Student: The starting design is a 66-residue minibinder against a Bacteriovorax protein containing a histidine kinase dimerisation/phosphoacceptor domain. How does it sit?

Target: MSTEENLISKSSLTEKNRELQRELDSARALIKKYEGIIADLQAENSSNLKKFSHDLASPLQILSMTIESLQDRAPEFSTTLDRMKRSTDNMIEIINSIRKLQKAMPATPSKELKVV

Starting design: MSFSPEYREKVERYISQIDNPDAKEQFETLLRMDSEDAKFALNALFSIYDKSGGGPFFDAFFFFFA

Backbone model:
Amino acid sequence: MSTEENLISKSSLTEKNRELQRELDSARALIKKYEGIIADLQAENSSNLKKFSHDLASPLQILSMTIESLQDRAPEFSTTLDRMKRSTDNMIEIINSIRKLQKAMPATPSKELKVV
Amino acid sequence: MSFSPEYREKVERYISQIDNPDAKEQFETLLRMDSEDAKFALNALFSIYDKSGGGPFFDAFFFFFA
Repeated sequence: MSTEENLISKSSLTEKNRELQRELDSARALIKKYEGIIADLQAENSSNLKKFSHDLASPLQILSMTIESLQDRAPEFSTTLDRMKRSTDNMIEIINSIRKLQKAMPATPSKELKVV
Repeated sequence: MSFSPEYREKVERYISQIDNPDAKEQFETLLRMDSEDAKFALNALFSIYDKSGGGPFFDAFFFFFA
């Protein structure tokens, strides 16, 4: 290979390498953006689960007690009411288990947003 | 006291969104009871639906009527 041919070949490879580097940098920026979005969604899901488990306990207890009253007052519906009671009590048990797990874990790190 | 026509229509619209046939039967049974206790149970179920963020989380997480 002549020296001139080597310089042209190196110049072409150098330009191709710079183009690939720009594309890599763009892809890295996009990945970082998506990583931020994923972290925000994960924090939101964890916060939503905590809210649901805390907010659902009272209406589930009310429902269980009300179904017991209906079981006493409307025995002609006992097949359906018994199923409702079991489903409600199962949900109460699941909610209580989730609340125990949440008490054992540290709080999710909050996202800091400040506007001056 | 019996359910108002407006309340029955509200409950029937909600029932139409339920895919689980056991859940549908439970809500329909409460409508047939047409009593204050049945209305109280329905209102508790609506509160659970609202607080759980809607049907997908409610259905997937707890199998409410399994």

Tutor: The structures and outcomes here are all computed predictions of binding, with nothing measured. The binder's second helix lies against target Phe77, Thr80 and Met84. Its third follows the target from Leu56 to Arg73, and its fourth reaches Phe52 and Met91. The contacts are mostly hydrophobic, with salt bridges from binder Asp22 to target Arg83 and binder Asp37 to target Arg73.

Student: Binder Ile48 rests on target Leu56, Pro59 and Leu60, and binder Phe57 on target Phe52. What do I48V and F57Y do together?

Tutor: The calculation disfavors them. Val48 keeps the same partners, while Tyr57 has no lasting contact. Either the smaller valine or the lost aromatic packing could be responsible.

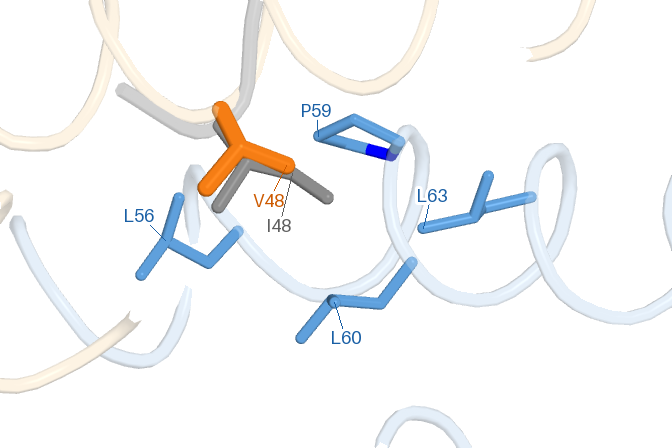
I48V near target Leu56, Pro59 and Leu60, with the old side chain gray, the new one orange and target residues blue. Each close-up shows one of several predicted models, with close polar atoms joined by dashes; the text goes by what most predictions agree on, which may be fewer bonds.

Student: Binder Leu45, in the third helix, sits against target Leu63. What about L45E?

Tutor: It is strongly disfavored, and no reliable binding arrangement emerges. A carboxylate against leucine probably loses water without gaining a polar partner.

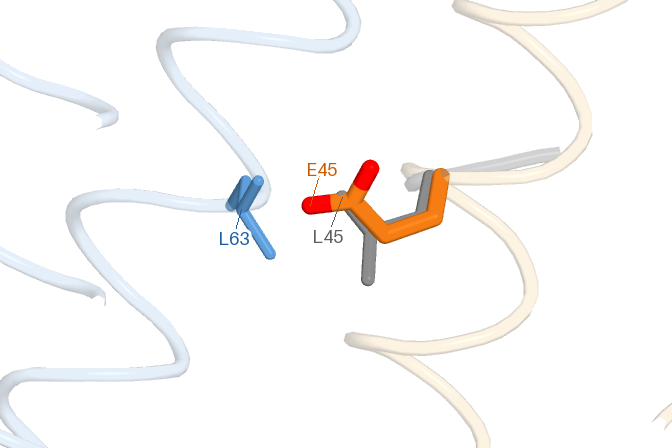
L45E beside target Leu63.

Student: Further along that helix, binder Lys51 touches target Asp55. And K51I?

Tutor: The calculation favors it, making this the best design so far. Ile51 still touches Asp55 and adds target Leu56. The lysine had no predicted salt bridge to lose, so extra hydrophobic packing is a plausible gain.

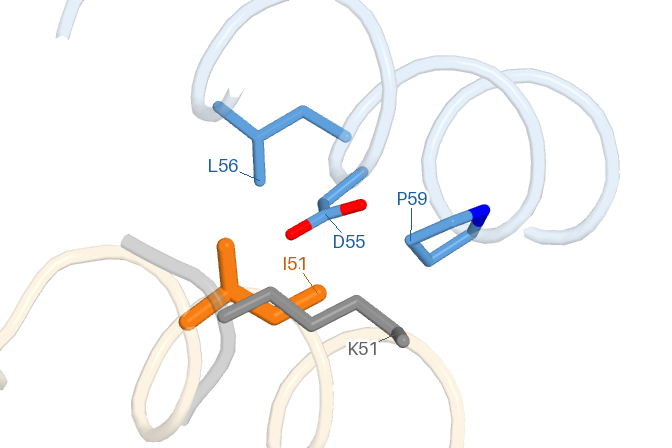
K51I with target Asp55, Leu56 and Pro59.

Student: With Ile51 in place, how does L45Y fare at the contact with target Leu63?

Tutor: It is disfavored. Tyr45 keeps Leu63 and reaches target Met84, but binder Ala41 loses target Thr66 and binder Ser47 loses target Pro59. The ring may push the third helix out of position.

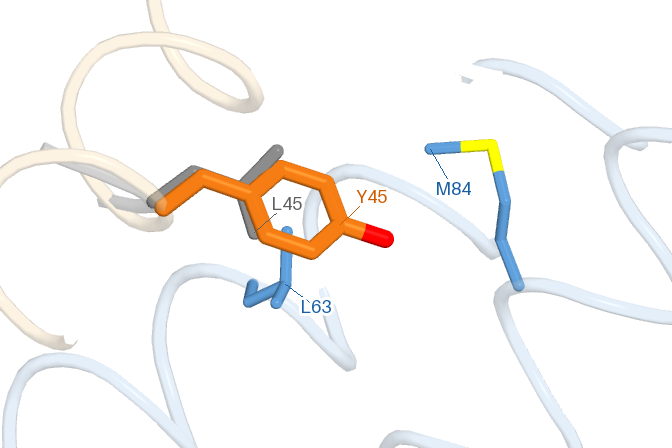
L45Y with target Leu63 and Met84.

Student: Binder Gln26 lies on target Met84, and binder Phe40 grazes target Thr66. What comes of Q26F with F40E?

Tutor: This pair is favored and joins Ile51 in the best design so far. Phe26 covers target Thr80 and Met84, Glu40 meets target Ile62 and Thr66, and binder Glu25 gains a hydrogen bond to Thr80. A ring should suit methionine's nonpolar surface, though the credit cannot be divided between the substitutions.

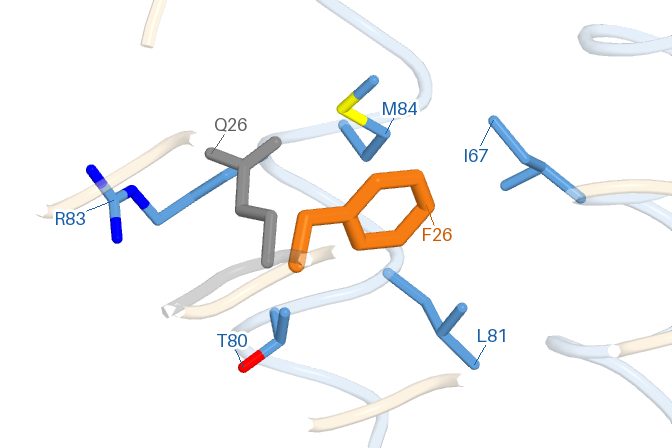
Q26F among target Thr80, Leu81, Arg83 and Met84.

Student: Now L45Y comes with A66Q. Binder Leu45 touches target Leu63, and the backbone of the binder's terminal Ala66 hydrogen-bonds to target Ser87.

Tutor: The calculation strongly disfavors that variant. Tyr45 only brushes Leu63, and Gln66 lies against target Arg83 without the Ser87 bond. Binder Glu25 loses its salt bridge to Arg83, and binder Ser47 leaves target Pro59, suggesting a widespread disturbance.

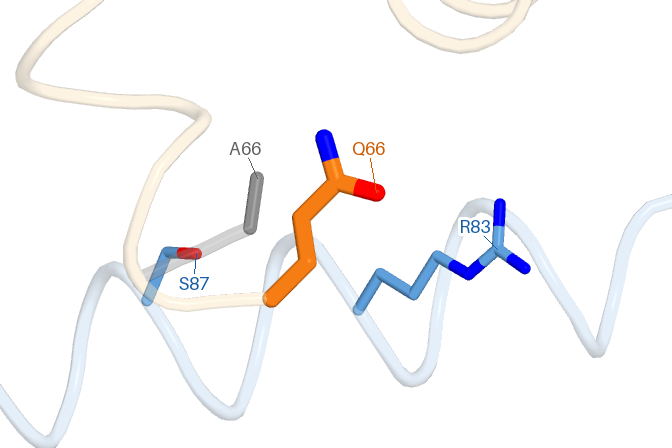
A66Q with target Arg83 and Ser87.

Student: And L45Y alone in this same design, again replacing the leucine on target Leu63?

Tutor: Disfavored, though less severely, which suggests A66Q adds to the previous penalty. Tyr45 trades Leu63 for target Met84, and binder Ser47 again loses target Pro59. Leucine seems to fit the space better.

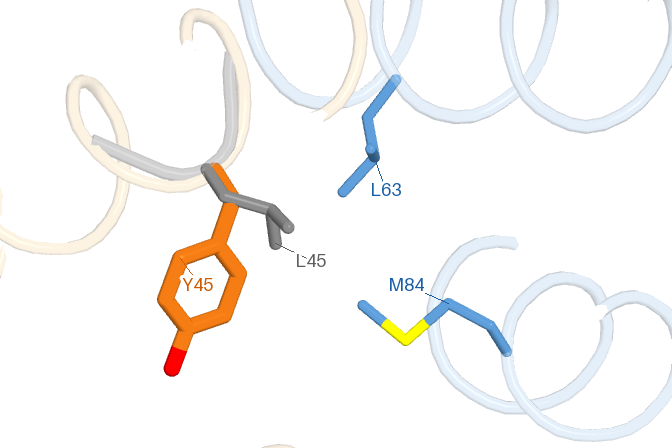
L45Y near target Leu63 and Met84.

Student: Two small binder residues in the third helix, Ala41 and Ser47, touch target Thr66 and Pro59 respectively. What happens with A41G and S47F?

Tutor: They are heavily disfavored, leaving the binder's placement uncertain. Glycine could weaken the helix, or phenylalanine could crowd Pro59, but there are no dependable contacts to judge by.

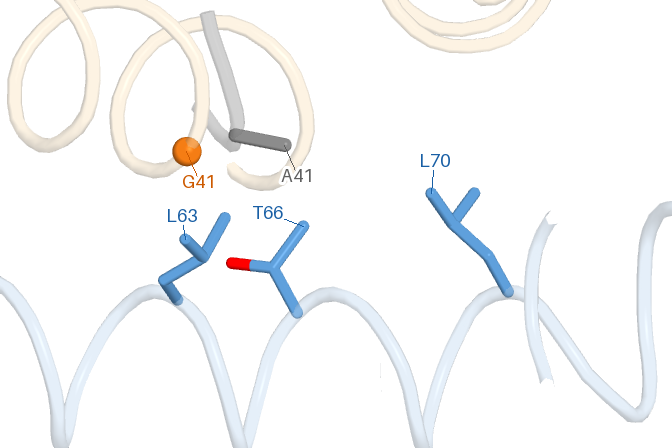
A41G with target Leu63, Thr66 and Leu70.

Student: What about I48W with F65E? Binder Ile48 covers target Leu56, Pro59 and Leu60. Binder Phe65 covers target Ser87, Asn90, Met91 and Ile94, with a backbone hydrogen bond to Ser87.

Tutor: The calculation disfavors this by a wide margin. Trp48 keeps Leu56 and reaches Met91, but leaves Pro59 and Leu60. Glu65 forms a salt bridge with target Arg86 and retains only Ser87 of its old partners. The new charge pair apparently cannot repay the packing lost at two sites.

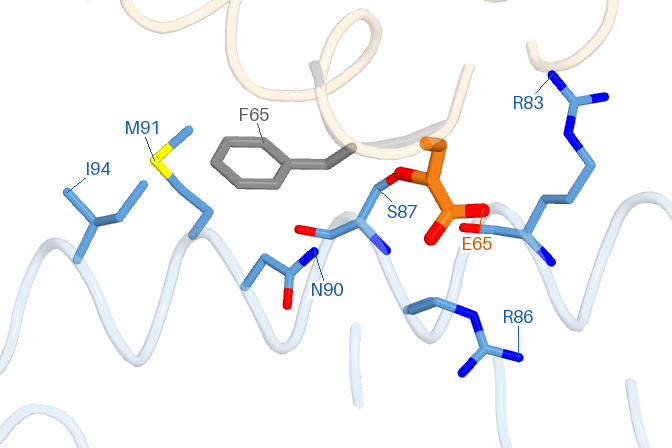
F65E with target Arg86, Ser87, Asn90, Met91 and Ile94.

Student: Binder Asp37 hydrogen-bonds to target Ser69, touches Leu70 and pairs with Arg73. How does D37I compare?

Tutor: It is neither favored nor disfavored, so Asp37 stays. Ile37 lies against all three and target Thr66. Nonpolar contact may make up for the lost polar bonds.

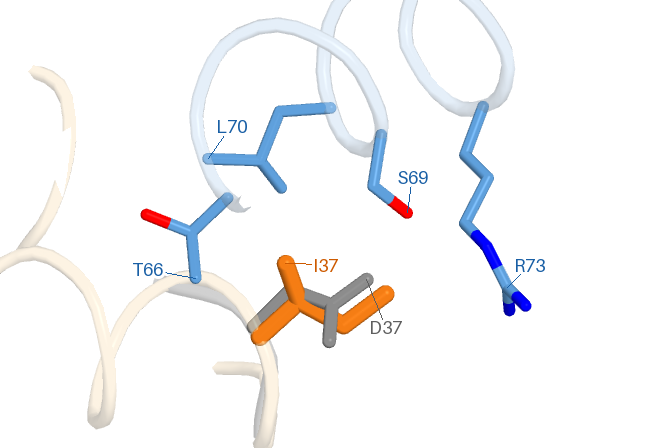
D37I with target Thr66, Ser69, Leu70 and Arg73.

Student: In the second helix, binder Glu25 bonds to target Thr80 and Arg83, while binder Thr29 touches target Phe77 and Thr80. What of E25W with T29L?

Tutor: That combination is disfavored. Trp25 merely rests on Thr80, Leu29 keeps only Phe77, and binder Asp22 also loses its salt bridge to Arg83. This edge of the site probably benefits from polar partners.

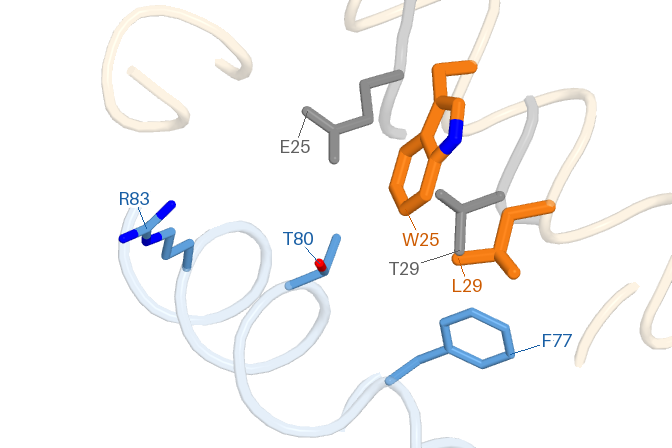
E25W and T29L with target Phe77, Thr80 and Arg83.

Student: Binder Phe26 spans target Thr80 and Met84. What does F26M do?

Tutor: The calculation is indifferent, and Phe26 remains. Met26 keeps only Met84, which suggests that a flexible hydrophobic side chain can serve as well as a ring.

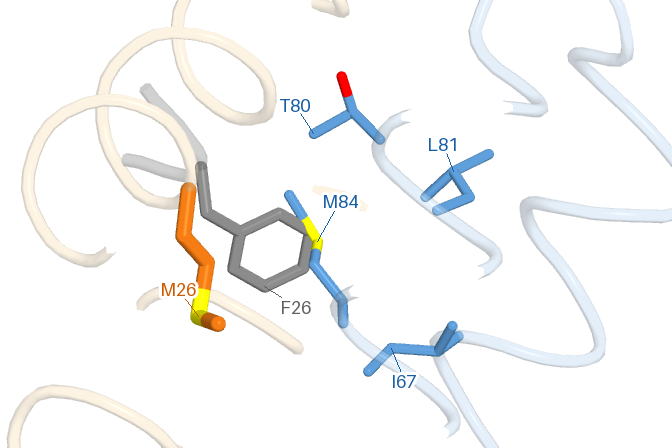
F26M with target Ile67, Thr80, Leu81 and Met84.

Student: Suppose F26A changes that same residue, while L45F replaces the binder leucine against target Leu63.

Tutor: The variant is disfavored. Ala26 touches just target Met84, Phe45 touches Leu63 and Met84, and binder Glu25 loses its bonds to target Thr80 and Arg83. Another ring at 45 may fit poorly, as tyrosine seems to, but the shrinkage at 26 could also matter.

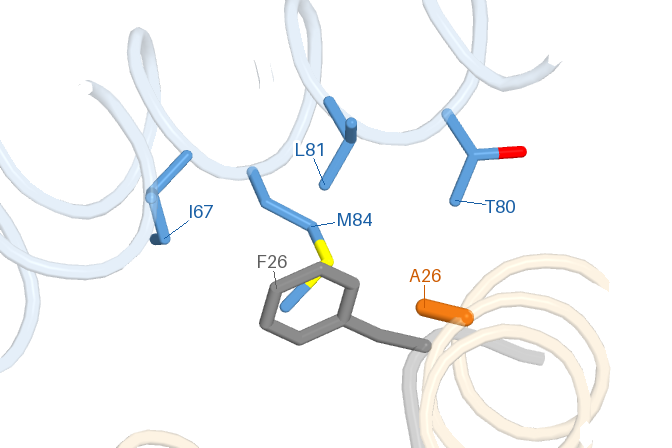
F26A with target Ile67, Thr80, Leu81 and Met84.

Student: In the fourth helix, binder Phe61 meets target Leu60, Thr88 and Met91, while binder Phe62 has no consistent partner. How do F61L and F62Y fare?

Tutor: They come out about level in the calculation and are not kept. Leu61 retains only Met91, and Tyr62 has no regular contact either. Phe61's other contacts appear dispensable.

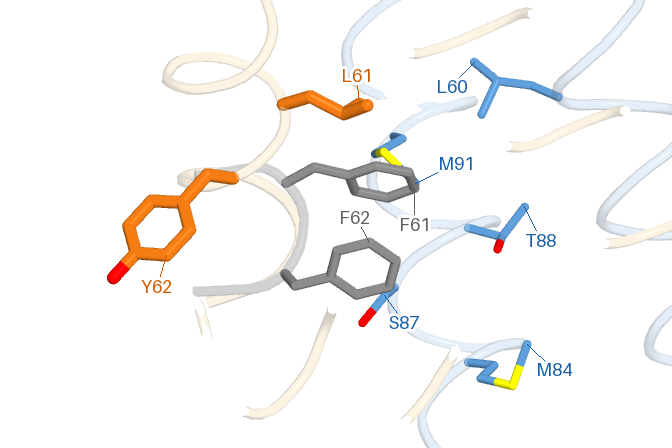
F61L and F62Y with target Leu60, Thr88 and Met91.

Student: What about D37E with A38V? Binder Asp37 engages target Ser69, Leu70 and Arg73, and binder Ala38 just skims Leu70.

Tutor: These are strongly disfavored. Glu37 keeps the Arg73 salt bridge but leaves Ser69 and Leu70, and Val38 finds no stable partner. Since isoleucine is tolerated at 37, close fit may matter more than charge, although valine, a poorer helix former than alanine, could share the blame.

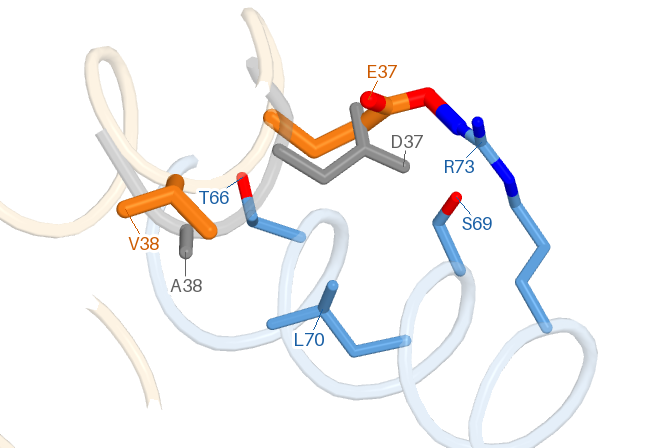
D37E and A38V with target Ser69, Leu70 and Arg73.

Student: And D37W at that same position, with A41H replacing the binder alanine on target Thr66?

Tutor: The calculation disfavors them sharply. Trp37 lies on target Ser69, Leu70 and Arg73 without polar bonds. His41 hydrogen-bonds to Thr66 and touches target Leu63, Ile67 and Leu70. Meanwhile, binder Asp22 and Glu25 both lose their salt bridges to target Arg83, so the added bulk may shift the binder.

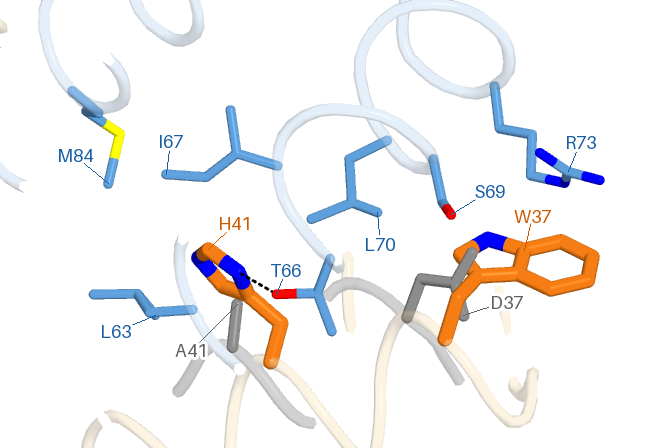
D37W and A41H with target Leu63, Thr66, Ile67, Ser69, Leu70 and Arg73.

Student: Binder Glu12, in the first helix, makes no lasting target contact. Binder Met33, in the second, nestles against target Leu70, Phe77 and Leu81. What do E12R and M33I give?

Tutor: They are favored, and both enter the best design so far. Ile33 keeps those partners and adds target Ala74, while binder Arg32 gains Phe77. Arg12 still has no regular target contact. A snugger fit from branched isoleucine is the likelier explanation, but neither substitution appears alone.

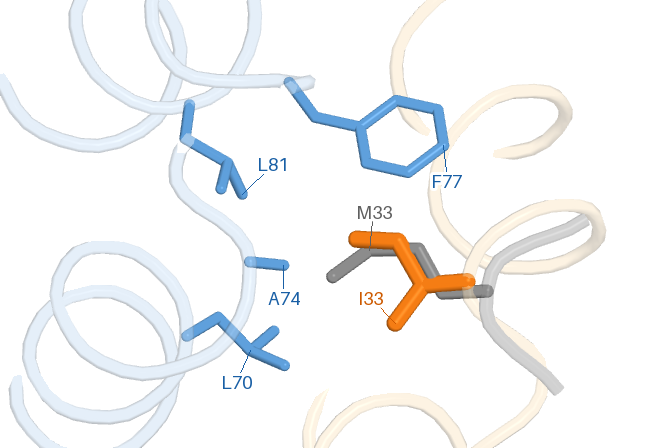
M33I with target Leu70, Ala74, Phe77 and Leu81.

Student: In that design, binder Ser47 touches target Pro59 and binder Phe61 touches target Met91. What about S47A with F61L?

Tutor: The calculation shows no real preference, so neither is adopted. Both contacts survive, and Leu61's backbone hydrogen-bonds to target Ser87, though the binder's second helix loses some packing. Staying small at 47 and hydrophobic at 61 seems sufficient.

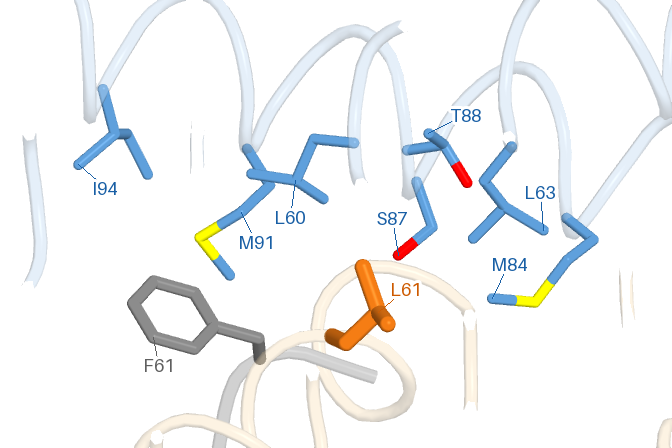
F61L with target Leu60, Ser87, Thr88 and Met91.

Student: Binder Arg32 leans on target Phe77. And R32K?

Tutor: It is no more favored than arginine, and no less, so Arg32 stays. Lys32 also lies on Phe77, presumably because either long, positive side chain can rest against the ring.

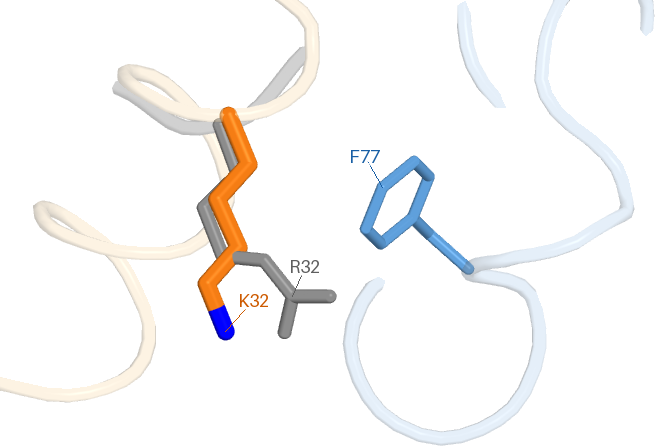
R32K beside target Phe77.

Student: Which design is best overall?

Tutor: The one carrying E12R, Q26F, M33I, F40E and K51I. The calculation strongly favors it over the start, and its interface is predicted with confidence.

Final design: MSFSPEYREKVRRYISQIDNPDAKEFFETLLRIDSEDAKEALNALFSIYDISGGGPFFDAFFFFFA

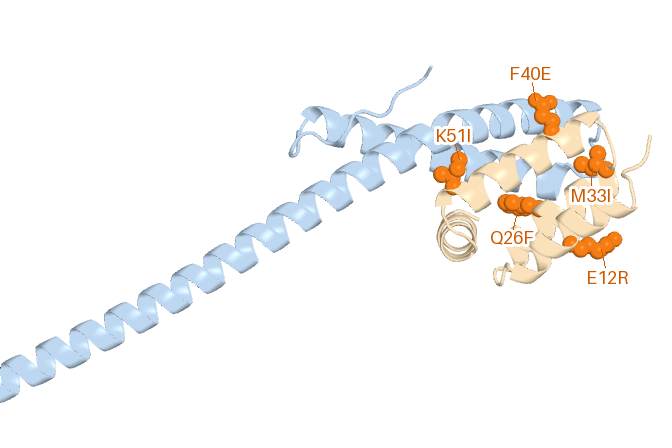
The final complex, with the target pale blue, the binder pale orange and side chains that differ from the start as orange spheres.

Student: So what does this target want from a binder?

Tutor: The predictions favor well-fitted hydrophobic side chains along its helices. On the binder, that means Leu45 against target Leu63, Ile48 over Leu56, Pro59 and Leu60, and Ile51 beside Leu56. They also favor designs with phenylalanine or methionine at 26 against target Met84, Ile33 between Leu70 and Phe77, and Phe65 near Asn90 and Ile94. Binder Asp22 and Glu25 supply acidic partners for target Arg83, while position 37 accepts aspartate or isoleucine.

Avoid glutamate or tyrosine at binder position 45. With less certainty, because those substitutions come in pairs, keep alanine at 38 and 41, keep 47 small, and avoid tryptophan at 37 or 48. Extra contacts at one position are not favored when they come with a poorer fit elsewhere.